# A nanobody against a Bacteroidales outer membrane lipoprotein-sorting protein

Target, an outer membrane lipoprotein-sorting protein from Bacteroidales (possibly one domain of it): MKRLSMMLVAALLAVGGYAQTAKSVLDKAAATITAPQGVKANFKMSATSGSTSGTIAIKGKKFYATTPQATVWFDGKTQWTYMKNNDEVNVSNPTEAQLQAINPYNFINLYKRGYNYTINTTGKDYVVHLLANSGERKIKELFVTVDKKNYQPKQVKMLHGKKWTTFDISNIKKEKLADGQFRFNSKDFPKAEIIDLR

Starting binder, a nanobody: EVQLVESGGGLVQAGGSLRLSCAASGFTVSEESIYWYRQAPGKEREWVAAIYDDGSIKYADSVKGRFTISRDNSKNTVYLQMNSLKPEDTAVYYCNVLIIGFLGPSKDYWGQGTQVTVSS

The two are predicted to dock like this:
Amino acid sequence: MKRLSMMLVAALLAVGGYAQTAKSVLDKAAATITAPQGVKANFKMSATSGSTSGTIAIKGKKFYATTPQATVWFDGKTQWTYMKNNDEVNVSNPTEAQLQAINPYNFINLYKRGYNYTINTTGKDYVVHLLANSGERKIKELFVTVDKKNYQPKQVKMLHGKKWTTFDISNIKKEKLADGQFRFNSKDFPKAEIIDLR
Amino acid sequence: EVQLVESGGGLVQAGGSLRLSCAASGFTVSEESIYWYRQAPGKEREWVAAIYDDGSIKYADSVKGRFTISRDNSKNTVYLQMNSLKPEDTAVYYCNVLIIGFLGPSKDYWGQGTQVTVSS
């Protein structure tokens, strides 16, 4: 009886997501950043090739991000990337995989299909592991760290090939954001060269 | 400048074999993940196989056991060996690389494609 009771307690702790599925945690995390008025946050991005930090604003599918090196606008279809060092703006219609480079919250467009989920509930936060179930997904694995109390995403790690990119996310705030913030305006960059990649 | 050039397509009878090549320039194939896709007339493009930068490999279910992807790093080339070909394999075959931008835009690169036609 004592060994069985200890095994049941250990099993409940080890499978702490038993009463709560990995997908349910991801659904709740996605809801915290899809506020209709908008959300702002700070992020730190780390990869083998370097690191940077910046701010991101999100409204629905739209985002606006800035770092010391670049500013990115995405209006839900078209992405503009201003590279500050060479005064150029690249214009594209990105795929889901292409959006991962600067938008740590893009996992909300990926997780519902093509991944198997597991969850670790033993630490301070939920950690959901997403593993692609086919080679069609160019992002092979994700780890999403979710605050247990408020369900805000705190970290997203993404694997493309053997290359890991980590986003650490903080200061998530709801904020009323105008749609115009998510579009490039050429009047603000009169000297910039426009490179249309569409 | 990144370029991908496919070759090795052609007409073959059912049950036959072909080997496709994807010659890459402007990047090192062992440092990126390389994909094969195909597009049959009137259909959407579909994924066929991938070789990842760590050397691991995945196939679409429709080609498992018949197709083999490989790479030759000395020639900067990826291959698709297609055996036991069926009429359903008739398509234009494309190789593809997605290069993730660290501080700039990610870019998809496609070759021009090579036609594979399998007659019954």

Binder residues are numbered sequentially along the chain, not by an antibody scheme. The structures are models, and every effect on binding described here comes from a computed score of the interface, not from an experiment.

The site on the target is rich in positive charge. Arg137, Lys138 and Lys162 lie in loops, Lys140 and Lys163 in strands. Beside them are His160, a short helix carrying Ala97, Gln98 and Ala101, and a less charged strand region around Met45, Ala47 and Thr52.

In the starting model, CDR1 and CDR2 of the binder face the lysines. Glu32 forms a salt bridge with Lys163, and Asp54 one with Lys140. CDR3 spans the rest: Asp108 pairs with Lys138, Ile100 sits against His160, and Phe102 and Leu103 cover the strands.

## Phe102Gly with Asp108Gln

The first variant changed two CDR3 residues of the starting design. Phe102 lay across the target's Met45, Ala47, Gly50 and Ser51, while Asp108 formed a salt bridge with Lys138. The complex formed by the target and the binder bearing both mutations is likely looser than with the running best, which remained the starting design. Gly102 kept only a slight touch on Met45, and Gln108 kept a hydrogen bond to Lys138 but no salt bridge. Losing the large aromatic side chain probably contributed, though the pair cannot be separated here.

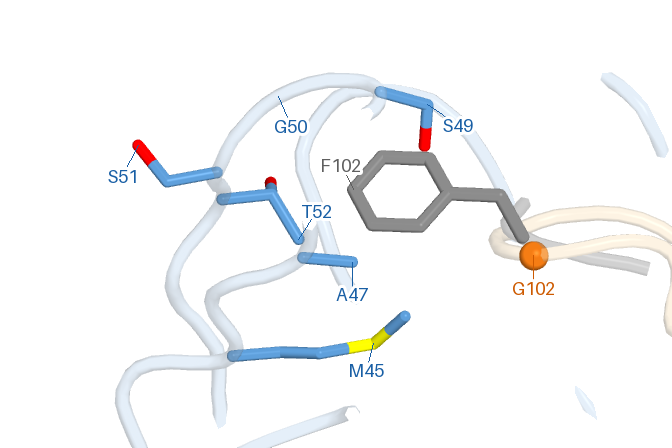
Phe102Gly, with the old side chain in gray, the new one in orange and target residues Met45, Ala47, Ser49, Gly50, Ser51 and Thr52 in blue. Each close-up shows one of several predicted models, with close polar atoms joined by dashes; the text goes by what most predictions agree on, which may be fewer bonds.

## Asp108Gln

Here the CDR3 mutation Asp108Gln was made alone, again replacing the partner of the target's Lys138. My guess is that Asp108Gln weakens binding considerably, so the starting design stayed in place. The model did not settle on a reliable pose, leaving no contacts to interpret. Glutamine is polar but uncharged, so the lost charge opposite Lys138 is a plausible cause. Why this single mutation fared worse than the pair containing it is not explained by the contacts.

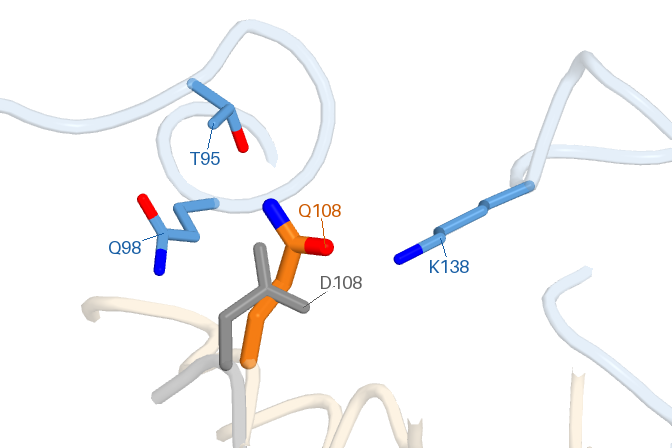
Asp108Gln laid onto the earlier design's pose, with target residues Thr95, Gln98 and Lys138.

## Tyr52Asp with Lys58Asp

Both mutations fell in CDR2 of the starting design. Tyr52 rested on the target's Lys140, and Lys58 lay against Gly135. Versus the running best, the variant with both mutations is probably the stronger binder, and it became the new running best. Asp52 added a salt bridge to Lys140, and the side chain of Asp58 hydrogen-bonded to the backbone of Gly135. Negative charge probably suits this basic patch, but the two contributions cannot be told apart.

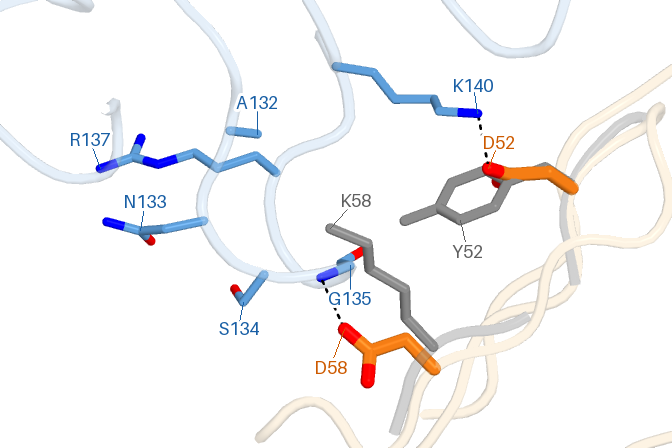
Tyr52Asp and Lys58Asp, with target residues Ala132, Asn133, Ser134, Gly135, Arg137 and Lys140.

## Ile100Leu

Ile100, in the middle of CDR3, packed against the target's Ala101 and His160. The likely effect of Ile100Leu is that binding gets much stronger, and the mutation was carried forward. Leu100 still packed on His160, though no longer on Ala101. Elsewhere, Tyr35 now reached His160 and Asp108 gained a hydrogen bond to Gln98. Isoleucine and leucine are equally large and greasy, differing only in where they branch, so the contacts do not really account for so large a gain.

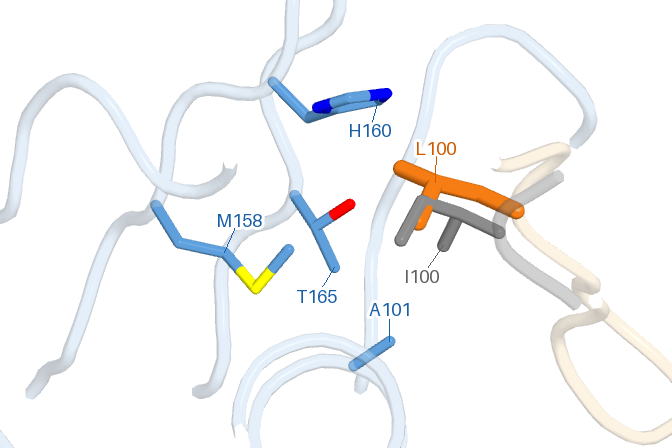
Ile100Leu, with target residues Ala101, Met158, His160 and Thr165.

## Asp54Asn

Asp54 in CDR2 had paired with Lys140 in the starting design, but in the running best it only packed against Lys162. Under Asp54Asn, predicted affinity for the target holds steady, and the mutation was not kept. Asn54 packed on Lys162 just as the aspartate had. With no salt bridge left here to lose, removing the charge probably cost little.

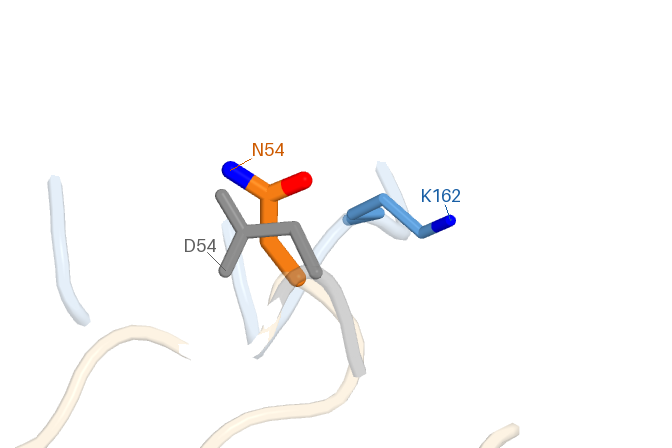
Asp54Asn, with target residue Lys162.

## Glu31Arg with Leu100Val

This variant joined a CDR1 mutation to a CDR3 one. The backbone of Glu31 hydrogen-bonded to the target's Lys163, and Leu100 packed on His160. The complex formed by the target and the binder bearing both mutations is likely much looser than with the running best, which was left unchanged. No dependable pose emerged, so there are no new contacts to describe. Arginine brings positive charge towards lysines and valine is shorter than leucine; either could have hurt, and the pair does not say which.

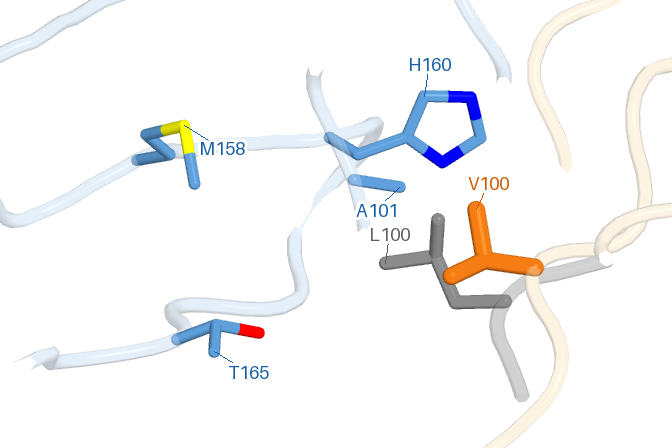
Leu100Val, with target residues Ala101, Met158, His160 and Thr165.

## Gly104Tyr

Gly104, near the tip of CDR3, made only a glancing contact with the target's Met83. My guess is that Gly104Tyr weakens binding, and the running best stood. The new tyrosine gained only light contact with Gln79, Thr81 and Ile102. Leu100 added packing on Lys163 and Pro105 on Gln79, but Phe102 left Ala47 and Asp108 lost its hydrogen bond to Gln98. The bulky ring probably disturbed its neighbors more than it contributed.

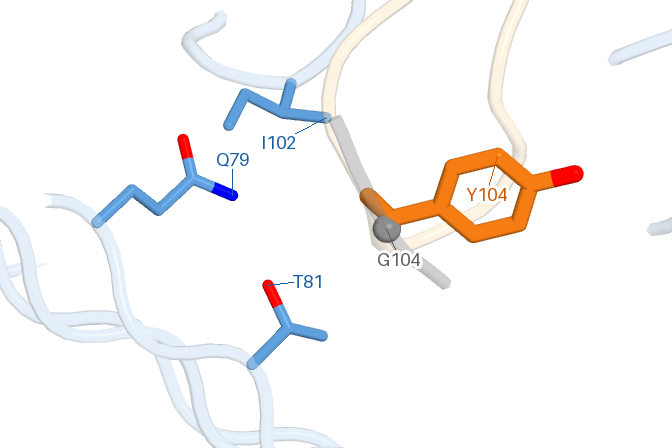
Gly104Tyr, with the old binder laid onto the new pose and target residues Gln79, Thr81 and Ile102.

## Asp58Gly

This mutation returned to CDR2, where the side chain of Asp58 hydrogen-bonded to the backbone of the target's Gly135 and packed against that residue. Versus the running best, the Asp58Gly variant is probably the weaker binder, so Asp58 was retained. Gly58 held no lasting contact with the target. Glycine has no side chain with which to replace either interaction, which is the likely reason.

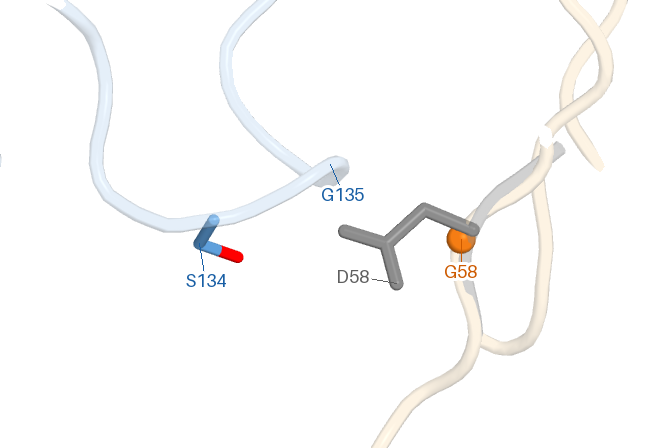
Asp58Gly, with target residues Ser134 and Gly135.

## Asp54Ser

Position 54 was changed again, with Asp54 still packing on the target's Lys162. The likely effect of Asp54Ser is that binding gets neither stronger nor weaker, and the running best did not change. Ser54 kept the packing on Lys162, and Leu103 gained contact with Thr52. As with asparagine, a small polar residue appears to be enough here.

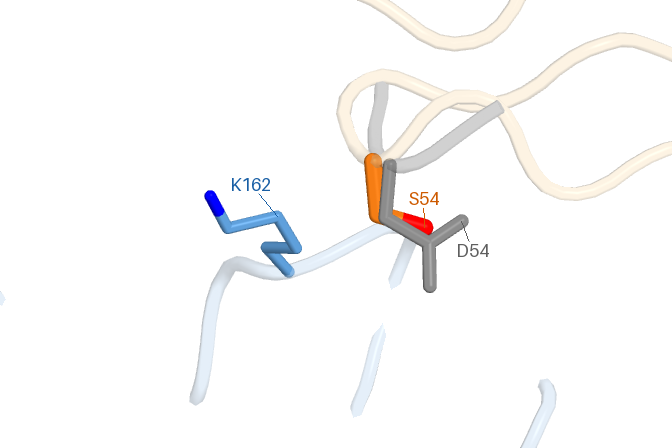
Asp54Ser, with target residue Lys162.

## Tyr35Thr with Asp54Tyr

Tyr35 in CDR1 packed on the target's Lys138 and His160, while Asp54 in CDR2 lay against Lys162. Under Tyr35Thr and Asp54Tyr together, predicted affinity for the target goes down sharply, and neither mutation was kept. The model gave no trustworthy pose. Threonine lacks the broad aromatic ring of tyrosine, a likely handicap, but the change at 54 came with it and may share the blame.

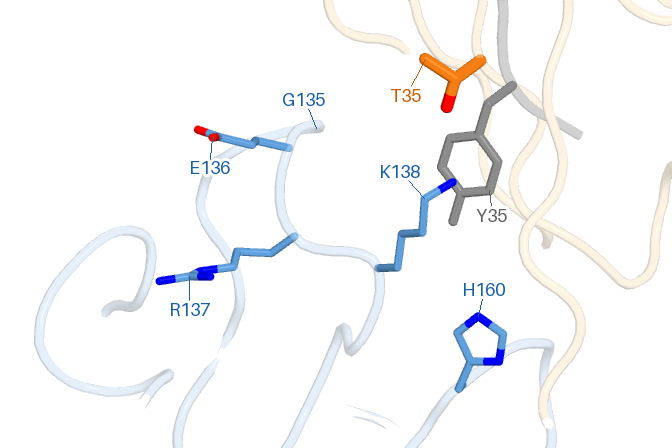
Tyr35Thr, with target residues Gly135, Glu136, Arg137, Lys138 and His160.

## Leu98Pro with Leu103Ala

Both mutations were in CDR3. Leu98 packed on the target's Lys138 and His160 and hydrogen-bonded to His160 through its backbone; Leu103 packed on Gln69. The complex formed by the target and the binder bearing both mutations is likely much looser than with the running best, which was kept. Pro98 held the backbone hydrogen bond but lost packing on His160, and Ala103 still touched Gln69. Leu100, Phe102 and Pro105 found new contacts, while Tyr35 left His160 and Asp53 lost a salt bridge with Lys163. Reduced greasy surface is a reasonable explanation, without showing which mutation mattered more.

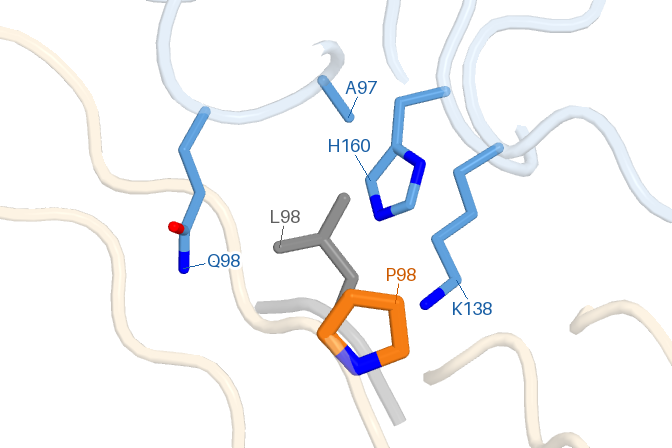
Leu98Pro, with target residues Ala97, Gln98, Lys138 and His160.

## Leu103Phe with Pro105Leu

Leu103 packed on the target's Gln69, and Pro105 only lightly met Gln79, Thr81, Met83 and Asn90. My guess is that Leu103Phe and Pro105Leu together leave binding unchanged, and the running best was retained. Phe103 reached a largely greasy group, Phe43, Ala65, Thr67, Val72 and Ile102, and Leu105 packed on Met83. Phe102, however, gave up Met45, Ala47 and Ser51. The gains and losses probably offset each other.

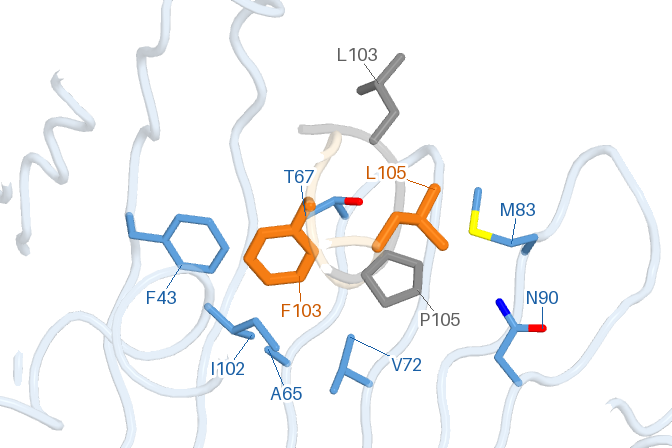
Leu103Phe and Pro105Leu, with target residues Phe43, Ala65, Thr67, Val72, Met83, Asn90 and Ile102.

## Tyr35Gly

Tyr35 was now changed alone, removing the side chain that packed on the target's Lys138 and His160. Versus the running best, the Tyr35Gly variant is probably much the weaker binder, so Tyr35 stayed. Gly35 only grazed Lys138, and the binder shifted on the target. Glu32 and Asp53 both lost salt bridges with Lys163. The missing aromatic side chain is the likely root of this.

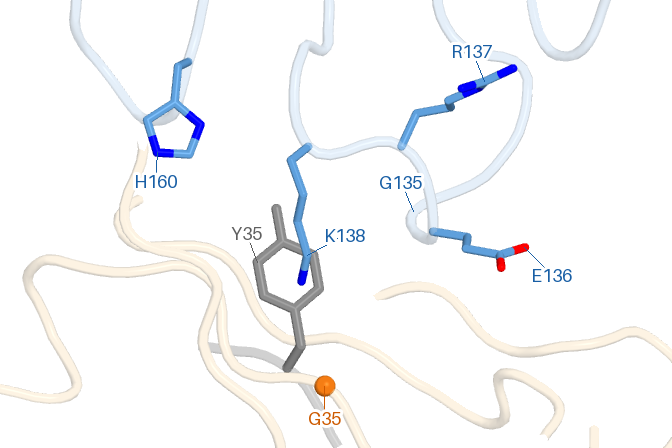
Tyr35Gly, with target residues Gly135, Glu136, Arg137, Lys138 and His160.

## Asp54Tyr with Gly101Arg

Asp54 packed on the target's Lys162, and Gly101 in CDR3 brushed Met45. The likely effect of the two mutations together is that binding gets weaker, and the running best remained. Tyr54 still packed on Lys162, but Arg101 found no stable partner. Glu32 lost its salt bridge with Lys163, and Tyr35 its packing on His160. An added positive charge may suit this basic site poorly, though the pair leaves that unproven.

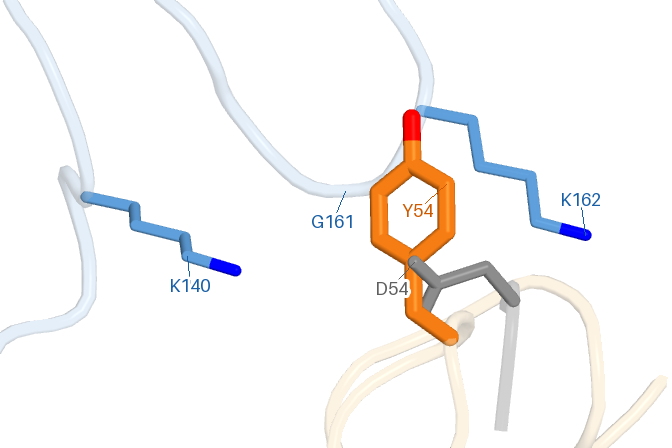
Asp54Tyr, with target residues Lys140, Gly161 and Lys162.

## Asp52Tyr with Asp58Leu

This variant restored the original tyrosine at 52 and placed a leucine at 58. Asp52 had a salt bridge with the target's Lys140, and Asp58 a hydrogen bond to the backbone of Gly135. Under both mutations, predicted affinity for the target holds steady, and the aspartates were kept. The binder shifted: the side chain of Tyr52 hydrogen-bonded to the backbone of Arg137, and Leu58 packed on Asn133 and Ser134. Glu32 lost its salt bridge with Lys163. Polar and greasy contacts probably made up for the lost charge.

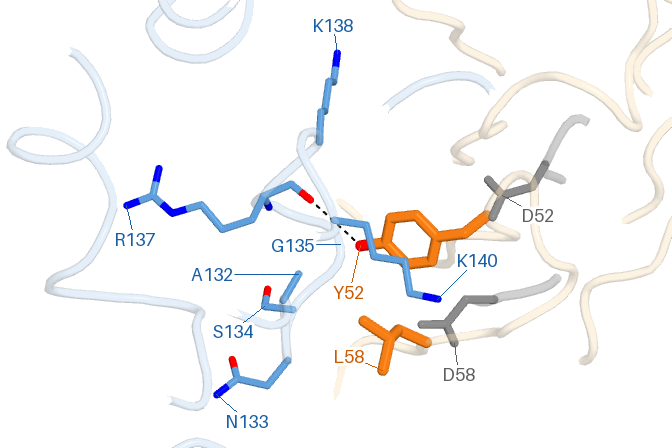
Asp52Tyr and Asp58Leu, with target residues Ala132, Asn133, Ser134, Gly135, Arg137, Lys138 and Lys140.

## Ser33Asp

Ser33 in CDR1 made only marginal contact with the target's His160 and Gly161. The complex formed by the target and the binder bearing Ser33Asp is likely tighter than with the running best, and the mutation was carried forward. The side chain of Asp33 hydrogen-bonded to the backbone of Gly161, and Tyr35 gained hydrogen bonds to Lys140 and the backbone of Arg137. Some contacts were lost, including Tyr35 on His160. A negative charge near Lys162 and Lys163 is probably favorable.

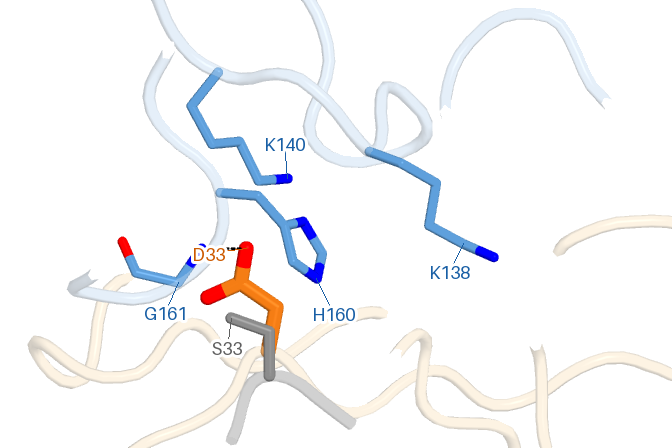
Ser33Asp, with target residues Lys138, Lys140, His160 and Gly161.

## Leu100Thr

Leu100 packed on the target's His160 in the new running best. My guess is that Leu100Thr weakens binding greatly, so the leucine was kept. No credible pose was found. Threonine is shorter and more polar than leucine, which probably suits this contact poorly.

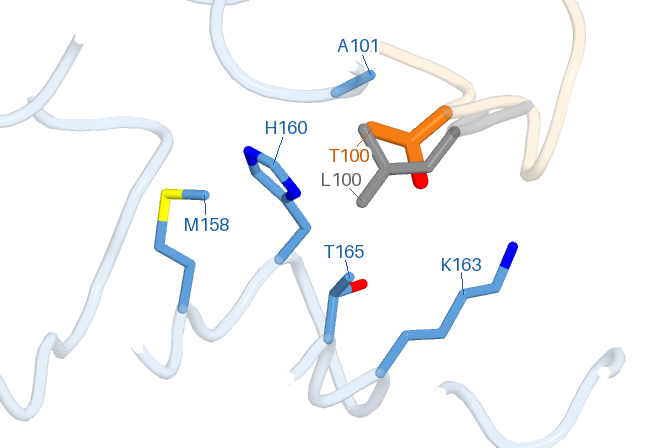
Leu100Thr, with target residues Ala101, Met158, His160, Lys163 and Thr165.

## The final design

The overall best carries Ser33Asp, Tyr52Asp, Lys58Asp and Ile100Leu, and is predicted to bind far more strongly than the starting design.

Final binder: EVQLVESGGGLVQAGGSLRLSCAASGFTVSEEDIYWYRQAPGKEREWVAAIDDDGSIDYADSVKGRFTISRDNSKNTVYLQMNSLKPEDTAVYYCNVLILGFLGPSKDYWGQGTQVTVSS

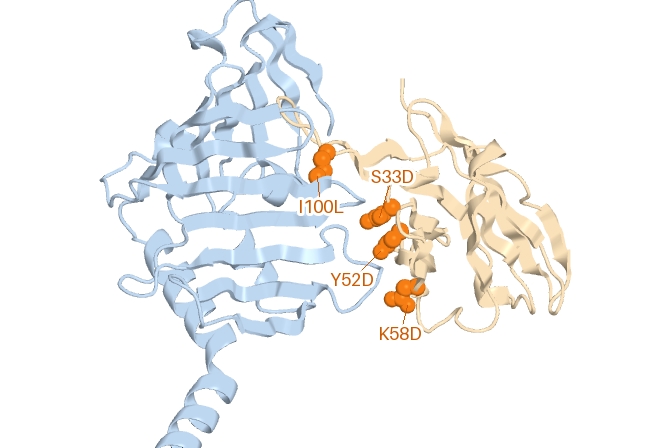
The whole final complex, with the target in pale blue, the binder in pale orange and the side chains that differ from the start as orange spheres.

## What this target wants from a binder

The predictions favor acidic side chains facing the basic patch. Asp108, opposite Lys138, is the clearest case, since glutamine alone cost a great deal. Asp33 also helped on its own. Asp52 and Asp58 helped as a pair, but tyrosine and leucine there did equally well together; glycine at 58 is best avoided.

Two positions call for greasy or aromatic bulk. Tyr35 should remain, as glycine alone was strongly disfavored. At 100, leucine was preferred to both isoleucine and threonine; valine failed only alongside Glu31Arg. Phe102, Leu98 and Leu103 probably matter too, but their losses were seen only in pairs, and phenylalanine at 103 was tolerated with Pro105Leu.

Position 54 accepts aspartate, asparagine or serine, while tyrosine appeared only in weaker pairs. Gly104 should not become tyrosine. Arginine at 31 or 101 looks unwise beside so many lysines, though neither was tested alone.